Changing a nanobody's interface with a PqqD family protein

The target is a PqqD family protein from Bacillota, or possibly one domain of it.

Target sequence: MTKKDKAIQELCDSLGGDYKVQDIDLETCIYRDFGNGFDVEISGVYTTSQKKATIYLWCVGEGHYFQIVRIANGVARDEIGKVVEELFAYSEELIAQGYDSYEKVLAFLRQQREKKGRGVIAG

The binder is a nanobody, with three binding loops (CDR1, CDR2 and CDR3) on a supporting framework. Residues are numbered sequentially along each chain, without an antibody numbering scheme.

Starting nanobody: QVQLVESGGGLVQAGGSLRLSCAASGFTDDTYDMAWYRQAPGKEREWVAAINRLSGRIKYADSVKGRFTISRDNAKNTVYLQMNSLKPEDTAVYYCYVEYTGDYWGQGTQVTVSA

This is the structural model for those sequences.
Amino acid sequence: MTKKDKAIQELCDSLGGDYKVQDIDLETCIYRDFGNGFDVEISGVYTTSQKKATIYLWCVGEGHYFQIVRIANGVARDEIGKVVEELFAYSEELIAQGYDSYEKVLAFLRQQREKKGRGVIAG
Amino acid sequence: QVQLVESGGGLVQAGGSLRLSCAASGFTDDTYDMAWYRQAPGKEREWVAAINRLSGRIKYADSVKGRFTISRDNAKNTVYLQMNSLKPEDTAVYYCYVEYTGDYWGQGTQVTVSA
């Protein structure tokens, strides 16, 4: 286990049992599935010297489909848990507003991309 | 205007490797996914792998995990599919795909894996 792998696993463990480390060939991230069609990806804190996280709220569909819904940048390590809970609350609010399927979220993001050149990323 | 151009296909023996490229243009941001699909003769088009341009988040189909690697080079607006340990059943036309303002497909690149 590399120093990087050990550091991110220790951070993941500190966040709680709902969080999991997932590897891709070049990057390792922490994920938490909200169980409501949304999850979060926590990146940018791969070593203890990296103090600020980027947290992505995702809407996840069947198979390969996933879309970024919101990004929280510059999150201090000790604020990650709080920001993730805020993103969970936001995902529940979106569901209550009618964004309760991947296709509805995708349609909204497509409309935003046509108008602004960017999807729903920041509020 | 959105364009996707695949390259890198060819004929290779079983156990061999190929690297596919998908060059993208006409997008106004980088928050979208790029995916590879493939279609073998007489079969439905199936998903292979996807990567998000911004976050680098990746998913693979079970049939290719451990053998195929998707990656990106955002400076070139290009996504790659490294295909190792190729099998005859990997023979297909491989398509690049993006969910953006609509569904965008490349023209495809042929991969043929001989026994």

The site on the target includes strands bearing Y31, D39, W58, F66 and I68, a loop bearing H64, and a helix bearing R110 and R113 that leads into another loop at R118.

All structures and binding outcomes here are predictions, with no experimental affinity data behind them. Each trial makes replacements in the template, the best design so far, and is compared with it.

Trial 1. With L54N in CDR2 and Y97W and E99Q in CDR3, the nanobody is predicted to bind much more weakly. In the template, L54 rests against target Y56 and I68, Y97 meets target H64, and E99 hydrogen-bonds to target Q67 and Y102. The variant cannot be placed reliably, and no replacement can be singled out.

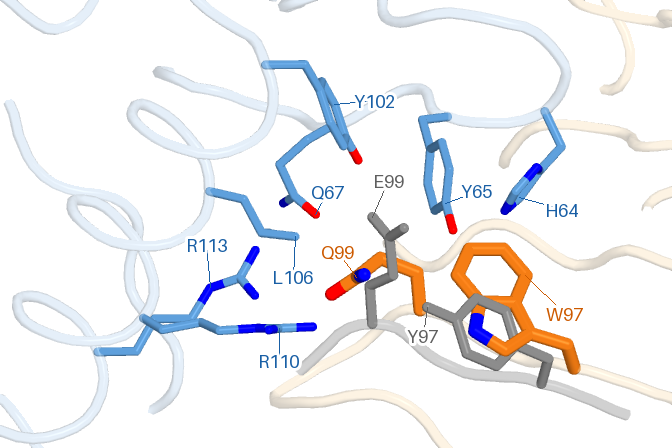
E99Q and Y97W near target H64, Q67 and Y102, with old side chains gray, new ones orange and target residues blue. The close-ups each come from a single predicted structure, whose polar contacts are dashed; some don't hold up in repeat predictions, and the text doesn't count them.

Trial 2. D33E in CDR1, together with N52M and I58F in CDR2, gives far weaker predicted binding. D33 lies against target F66, N52 against target W58 and I68, and I58 against target I24. All three side chains grow, so crowding is plausible, but there is no dependable model to check.

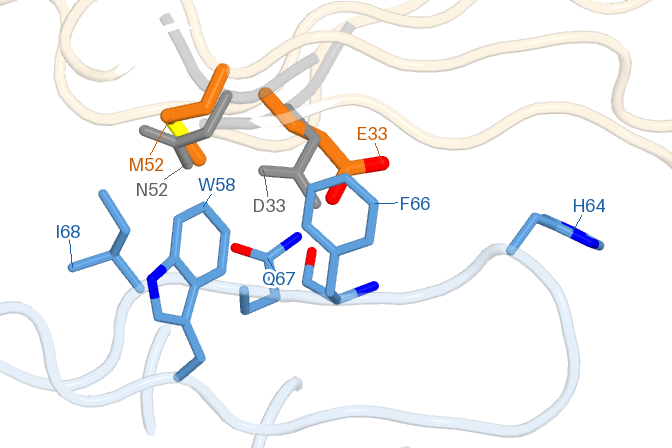
N52M and D33E near target W58, F66 and I68.

Trial 3. A variant carrying N52H and R57K in CDR2 and T101W in CDR3 is expected to bind much more weakly. R57 forms a salt bridge with target D39 and lies against target Y31 and W58. Lysine keeps the charge but lacks arginine's flat end. The other two replacements add rings at contact positions, and the uncertain complex leaves the cause open.

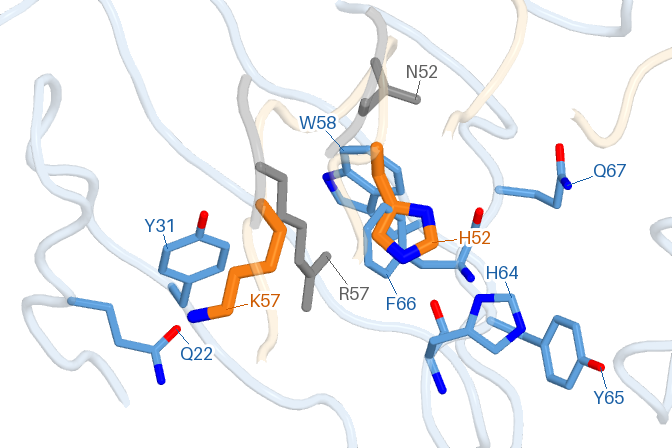
R57K and N52H, laid onto the template's pose, near target Y31, W58 and F66.

Trial 4. R57I alone is predicted to weaken binding greatly. Isoleucine cannot pair with target D39 and has less reach toward target Y31 and W58. No trustworthy complex emerges, but this single replacement suggests that the arginine anchors CDR2.

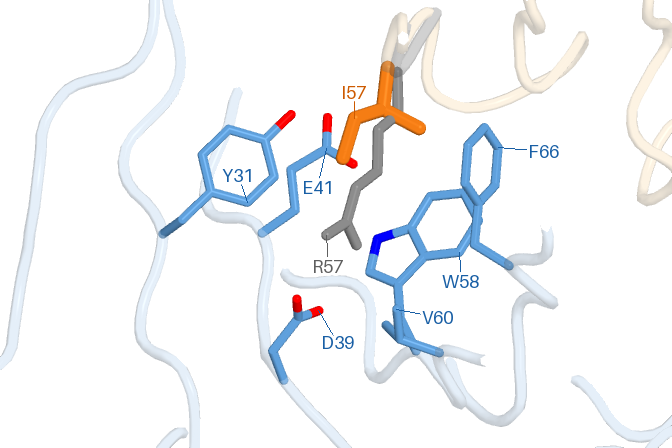
R57I, laid onto the template's pose, near target Y31, D39 and W58.

Trial 5. Combining G56K in CDR2 with Y97F and G102H in CDR3 yields a design predicted to bind more weakly. K56 gains a salt bridge with target E27. However, F97 has no lasting contact with target H64, H102 lacks the glycine's backbone hydrogen bond to target R110, and R57 leaves target Y31. The losses apparently outweigh the new charge pair.

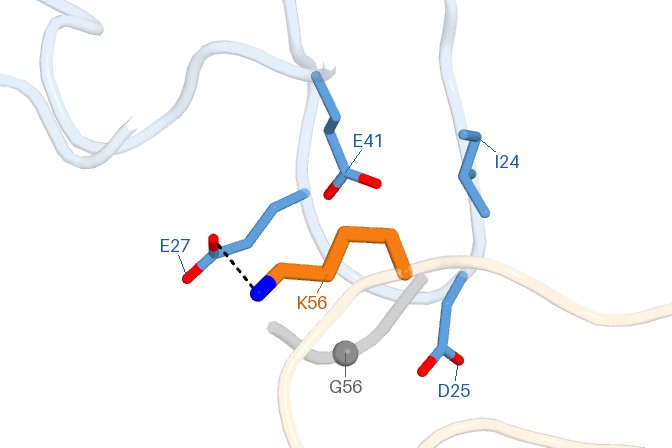
G56K near target I24, D25 and E27.

Trial 6. T31E in CDR1, with N52V and I58V in CDR2, lowers predicted affinity sharply. T31 hydrogen-bonds to target R113, which might seem to welcome a glutamate, while both valines replace residues touching the target's strands. Without a credible binding arrangement, their effects cannot be separated.

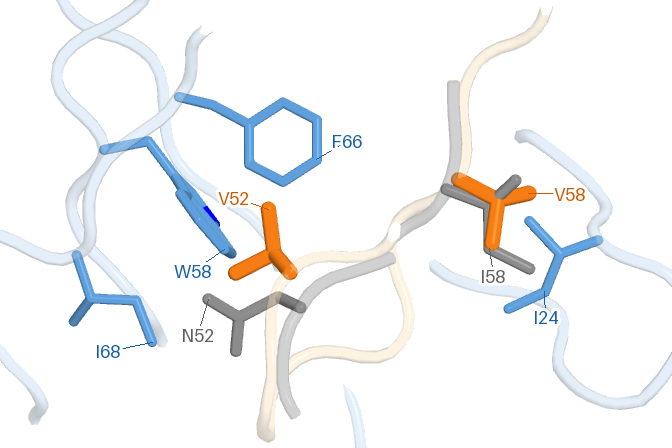
N52V and I58V, laid onto the template's pose, near target I24, W58 and I68.

Trial 7. Y100F in CDR3 is predicted to bind about as tightly as the template. Both residues lie against target R113 and hydrogen-bond to target R110 through their backbone. Neither contact needs the hydroxyl, which probably explains the tie. The template keeps tyrosine.

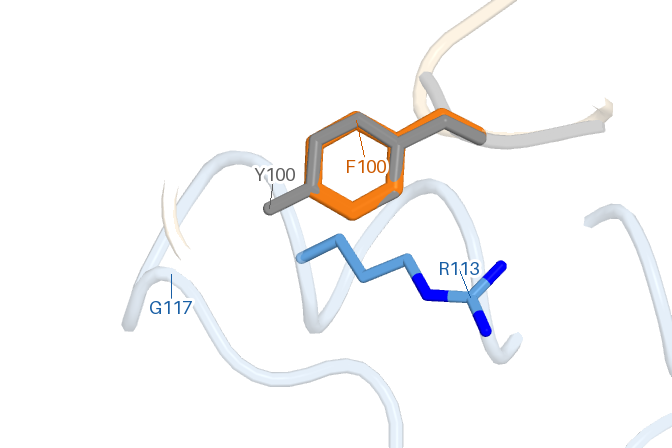
Y100F near target R113 and G117.

Trial 8. Next door, T101R is predicted to bind far more weakly. T101 sits against target R113 and E114. An arginine could in principle pair with that glutamate, but it also brings bulk and positive charge to an arginine-rich helix. Repulsion or crowding is only an inference, since the variant's placement is unreliable.

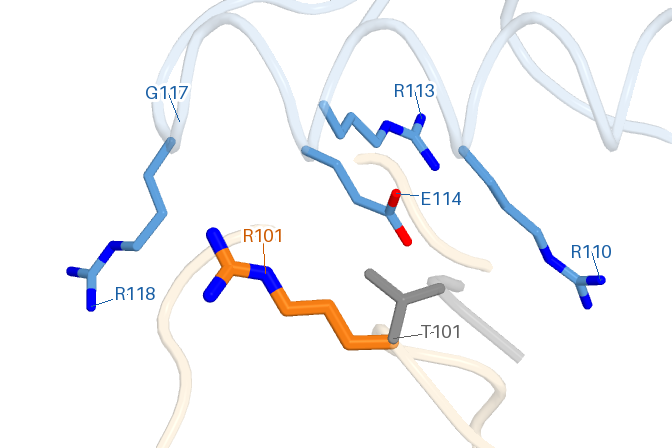
T101R near target R110, R113 and E114.

Trial 9. D29S in CDR1 leads to weaker predicted binding. D29 rests against target R118, whereas the shorter, neutral serine keeps no consistent contact. A negative charge probably suits this basic patch.

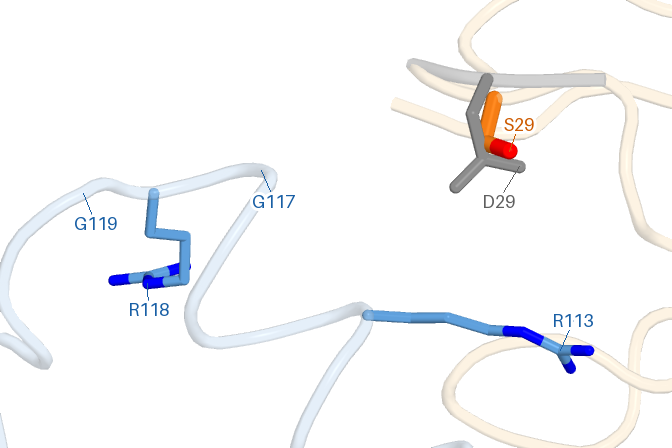
D29S near target R113 and R118.

Trial 10. With D33S in CDR1, S55N in CDR2 and E99D in CDR3, the nanobody is predicted to bind more tightly. S33 keeps the contact with target F66 and adds hydrogen bonds along target Y65 to Q67. N55 gains a hydrogen bond to target E41. D99 gives up the glutamate's bonds to target Q67 and Y102 but forms a salt bridge with target R110. These gains seem to outweigh lost contacts, including framework Y37's with target H64. The credit belongs to the set, and all three enter the template.

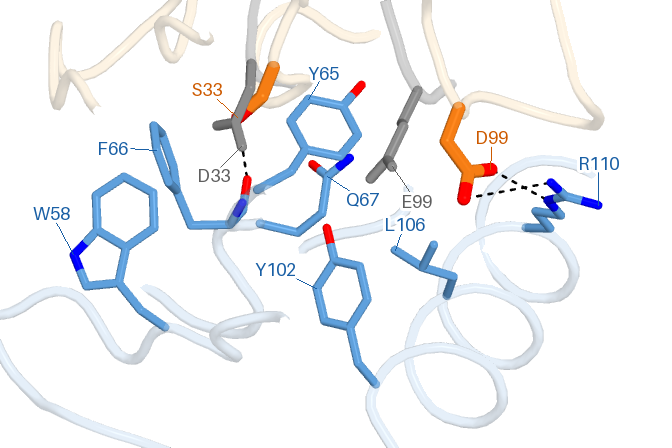
E99D and D33S near target Y65, F66, Q67 and R110.

Trial 11. I58T in CDR2 tightens predicted binding further. In the current template, I58 lies against target D25, an awkward partner for a hydrophobic side chain, and threonine only grazes it. Y37 regains its hydrogen bond to target H64 and K59 adds one to the backbone of target G61, although some packing is lost elsewhere. The benefit may come from letting these other residues settle. T58 is carried forward.

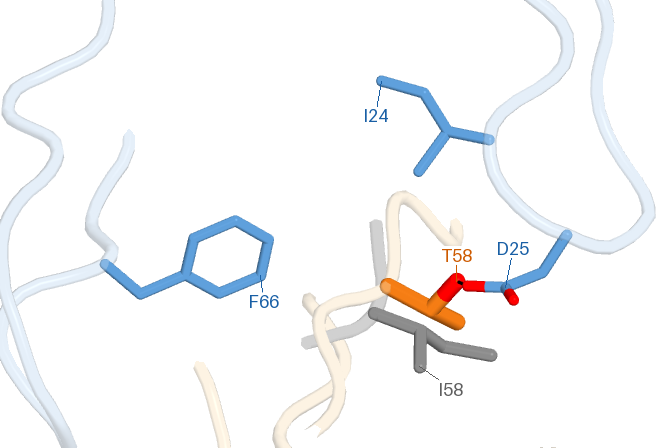
I58T near target I24, D25 and F66.

Trial 12. T28A in CDR1, L54N in CDR2 and D99E in CDR3 together are predicted to bind much more weakly. A28 touches target K116, and N54 still meets target I68. E99 recovers the bonds to target Q67 and Y102 but loses the salt bridge to target R110. D29 also loses its hold on target R113, R118 and G119. Those charged contacts may matter more, though no replacement is isolated.

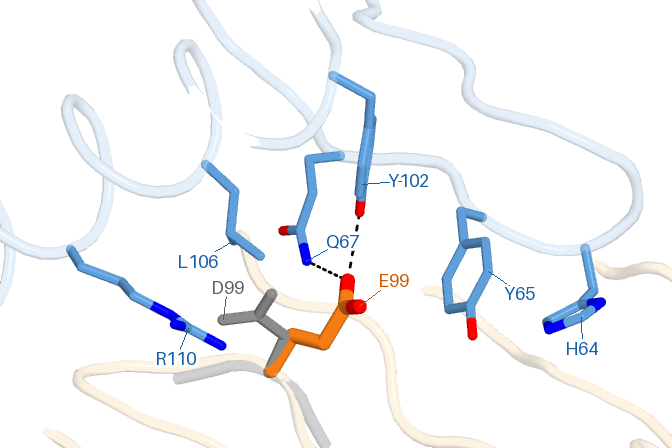
D99E near target Q67, Y102 and R110.

Trial 13. Predicted affinity falls steeply with A50L in CDR2. Alanine touches target F66, and leucine reaches target Y65 as well. But S33 stops packing against target F66, and Y37 shifts its hydrogen bond from target H64 to Y65. The extra bulk seems to disturb a close fit.

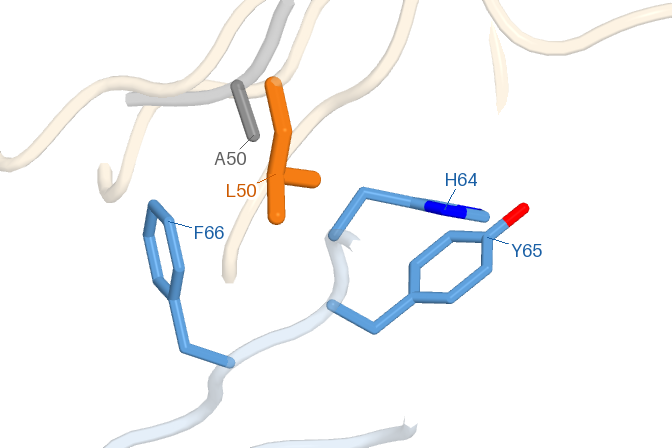
A50L near target H64, Y65 and F66.

Trial 14. Y32F in CDR1 is expected to bind more weakly. Either ring only brushes target Q67 and R113, and the variant even gains contacts elsewhere. The contacts do not explain this result.

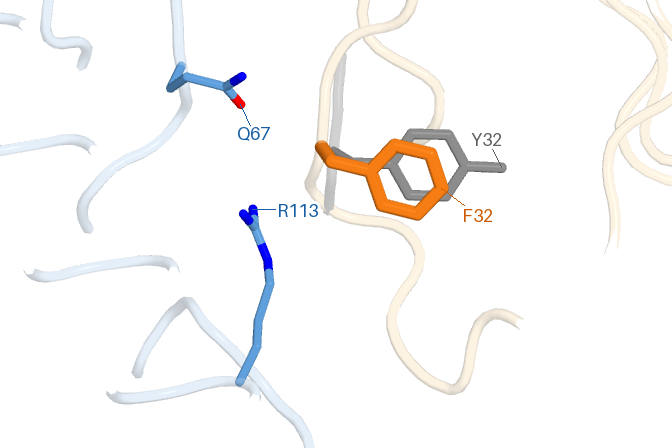
Y32F near target Q67 and R113.

Trial 15. Y32P in CDR1, R57I in CDR2 and Y97V in CDR3 make predicted binding far weaker, with no convincing complex. R57 now touches target I24 and F66 besides its earlier partners, and Y97 lies against target H64. R57I was damaging alone in trial 4, so it may suffice to explain the drop.

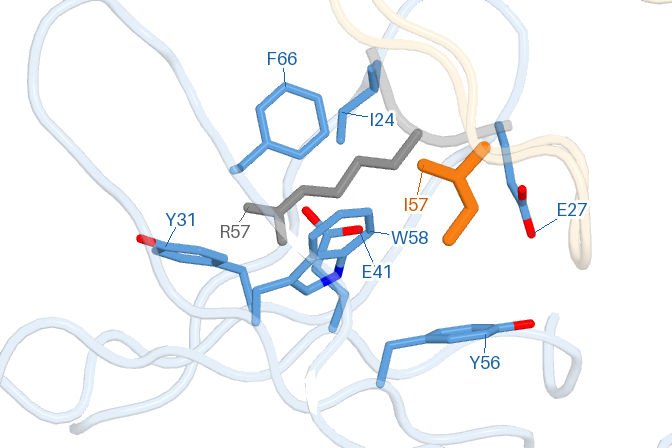
R57I near target I24, Y31, W58 and F66.

Trial 16. The single replacement R57F is predicted to bind much more weakly. A phenyl ring might suit the target's aromatic residues, but it cannot keep the salt bridge to target D39, and the variant finds no reliable position. As with isoleucine, hydrophobic surface appears to be no substitute for arginine's charge and reach.

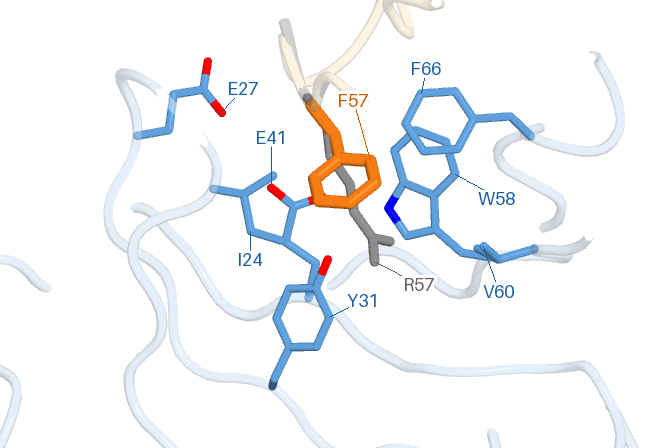
R57F, laid onto the template's pose, near target Y31, W58 and F66.

Trial 17. T31L in CDR1, N55V in CDR2 and G102I in CDR3 bring a large loss of predicted affinity. L31 moves from target V120 onto the helix, V55 cannot hydrogen-bond to target E41, and I102 makes no lasting contact. D29, D99 and Y100 all lose bonds to target R113, suggesting that the combination unsettles the grip on the helix.

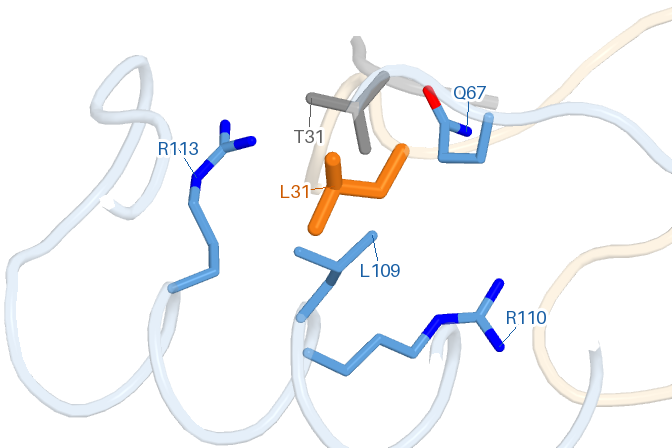
T31L, with the template laid onto the new pose, near target L109, R110 and R113.

Trial 18. On its own, G102N is predicted to bind more weakly. Both residues scarcely reach target R110, yet D29 loses contacts with target R113, R118 and G119. Every variant with a side chain at position 102 has lower predicted affinity, so glycine may permit a loop shape that supports contacts elsewhere.

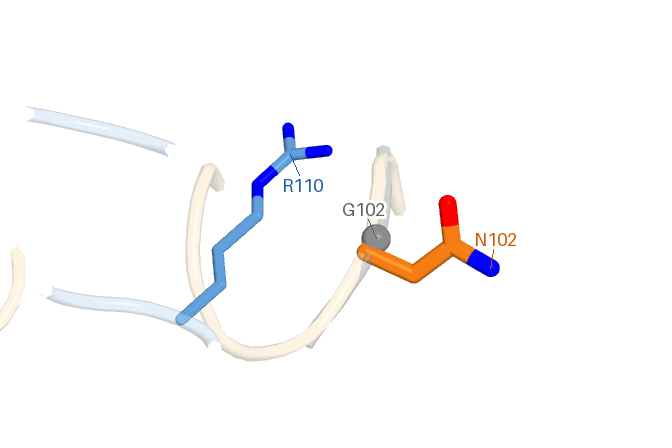
G102N near target R110.

Trial 19. With D29W, predicted binding is far weaker. D29 forms salt bridges with target R113 and R118 and a hydrogen bond to the backbone of target G119. Tryptophan lies against all three but makes none of these bonds, and D99 and Y100 lose their backbone bonds to target R113. Together with D29S, this points to a need for the negative charge.

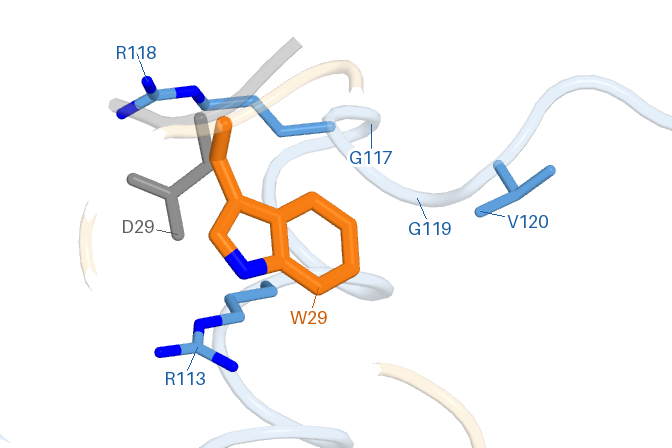
D29W near target R113, R118 and G119.

The best design is the template from trial 11, carrying D33S, S55N, I58T and E99D. It is predicted to bind far more tightly than the starting nanobody, and its interface is modelled with confidence.

Final nanobody: QVQLVESGGGLVQAGGSLRLSCAASGFTDDTYSMAWYRQAPGKEREWVAAINRLNGRTKYADSVKGRFTISRDNAKNTVYLQMNSLKPEDTAVYYCYVDYTGDYWGQGTQVTVSA

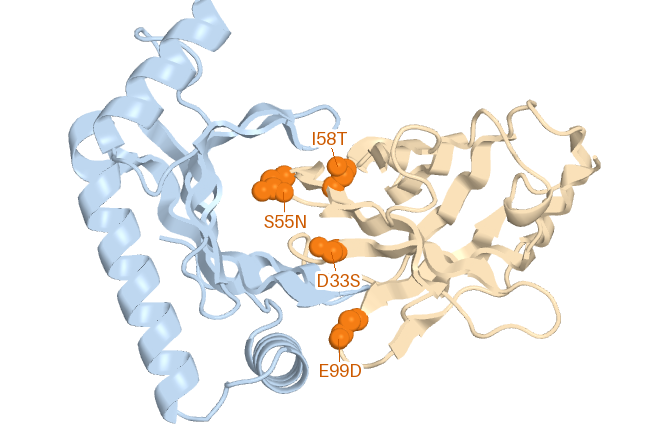
The final complex, with the target pale blue, the nanobody pale orange and side chains that differ from the start as orange spheres.

Against this target, the predictions favor complementary charges. Binder D29, D30, D99 and D103 supply negative charge to target R110, R113 and R118, while binder R57 pairs with target D39 and lies against the neighboring aromatic rings. Of these, D29 and R57 have the most direct support from single replacements.

Along the target's strands, the predictions favor small or polar binder residues: A50 against target F66, threonine at 58, and S33 and N55, which arrive as a set with D99. Binder Y37 and Y97 hold target H64. Binder position 100 accepts either tyrosine or phenylalanine, whereas 32 does better with tyrosine and 102 with glycine.

The predictions argue against removing the charge at binder positions 29 or 57, adding bulk at 50, or placing arginine at 101. A new contact is best judged alongside the salt bridges and hydrogen bonds it may cost elsewhere.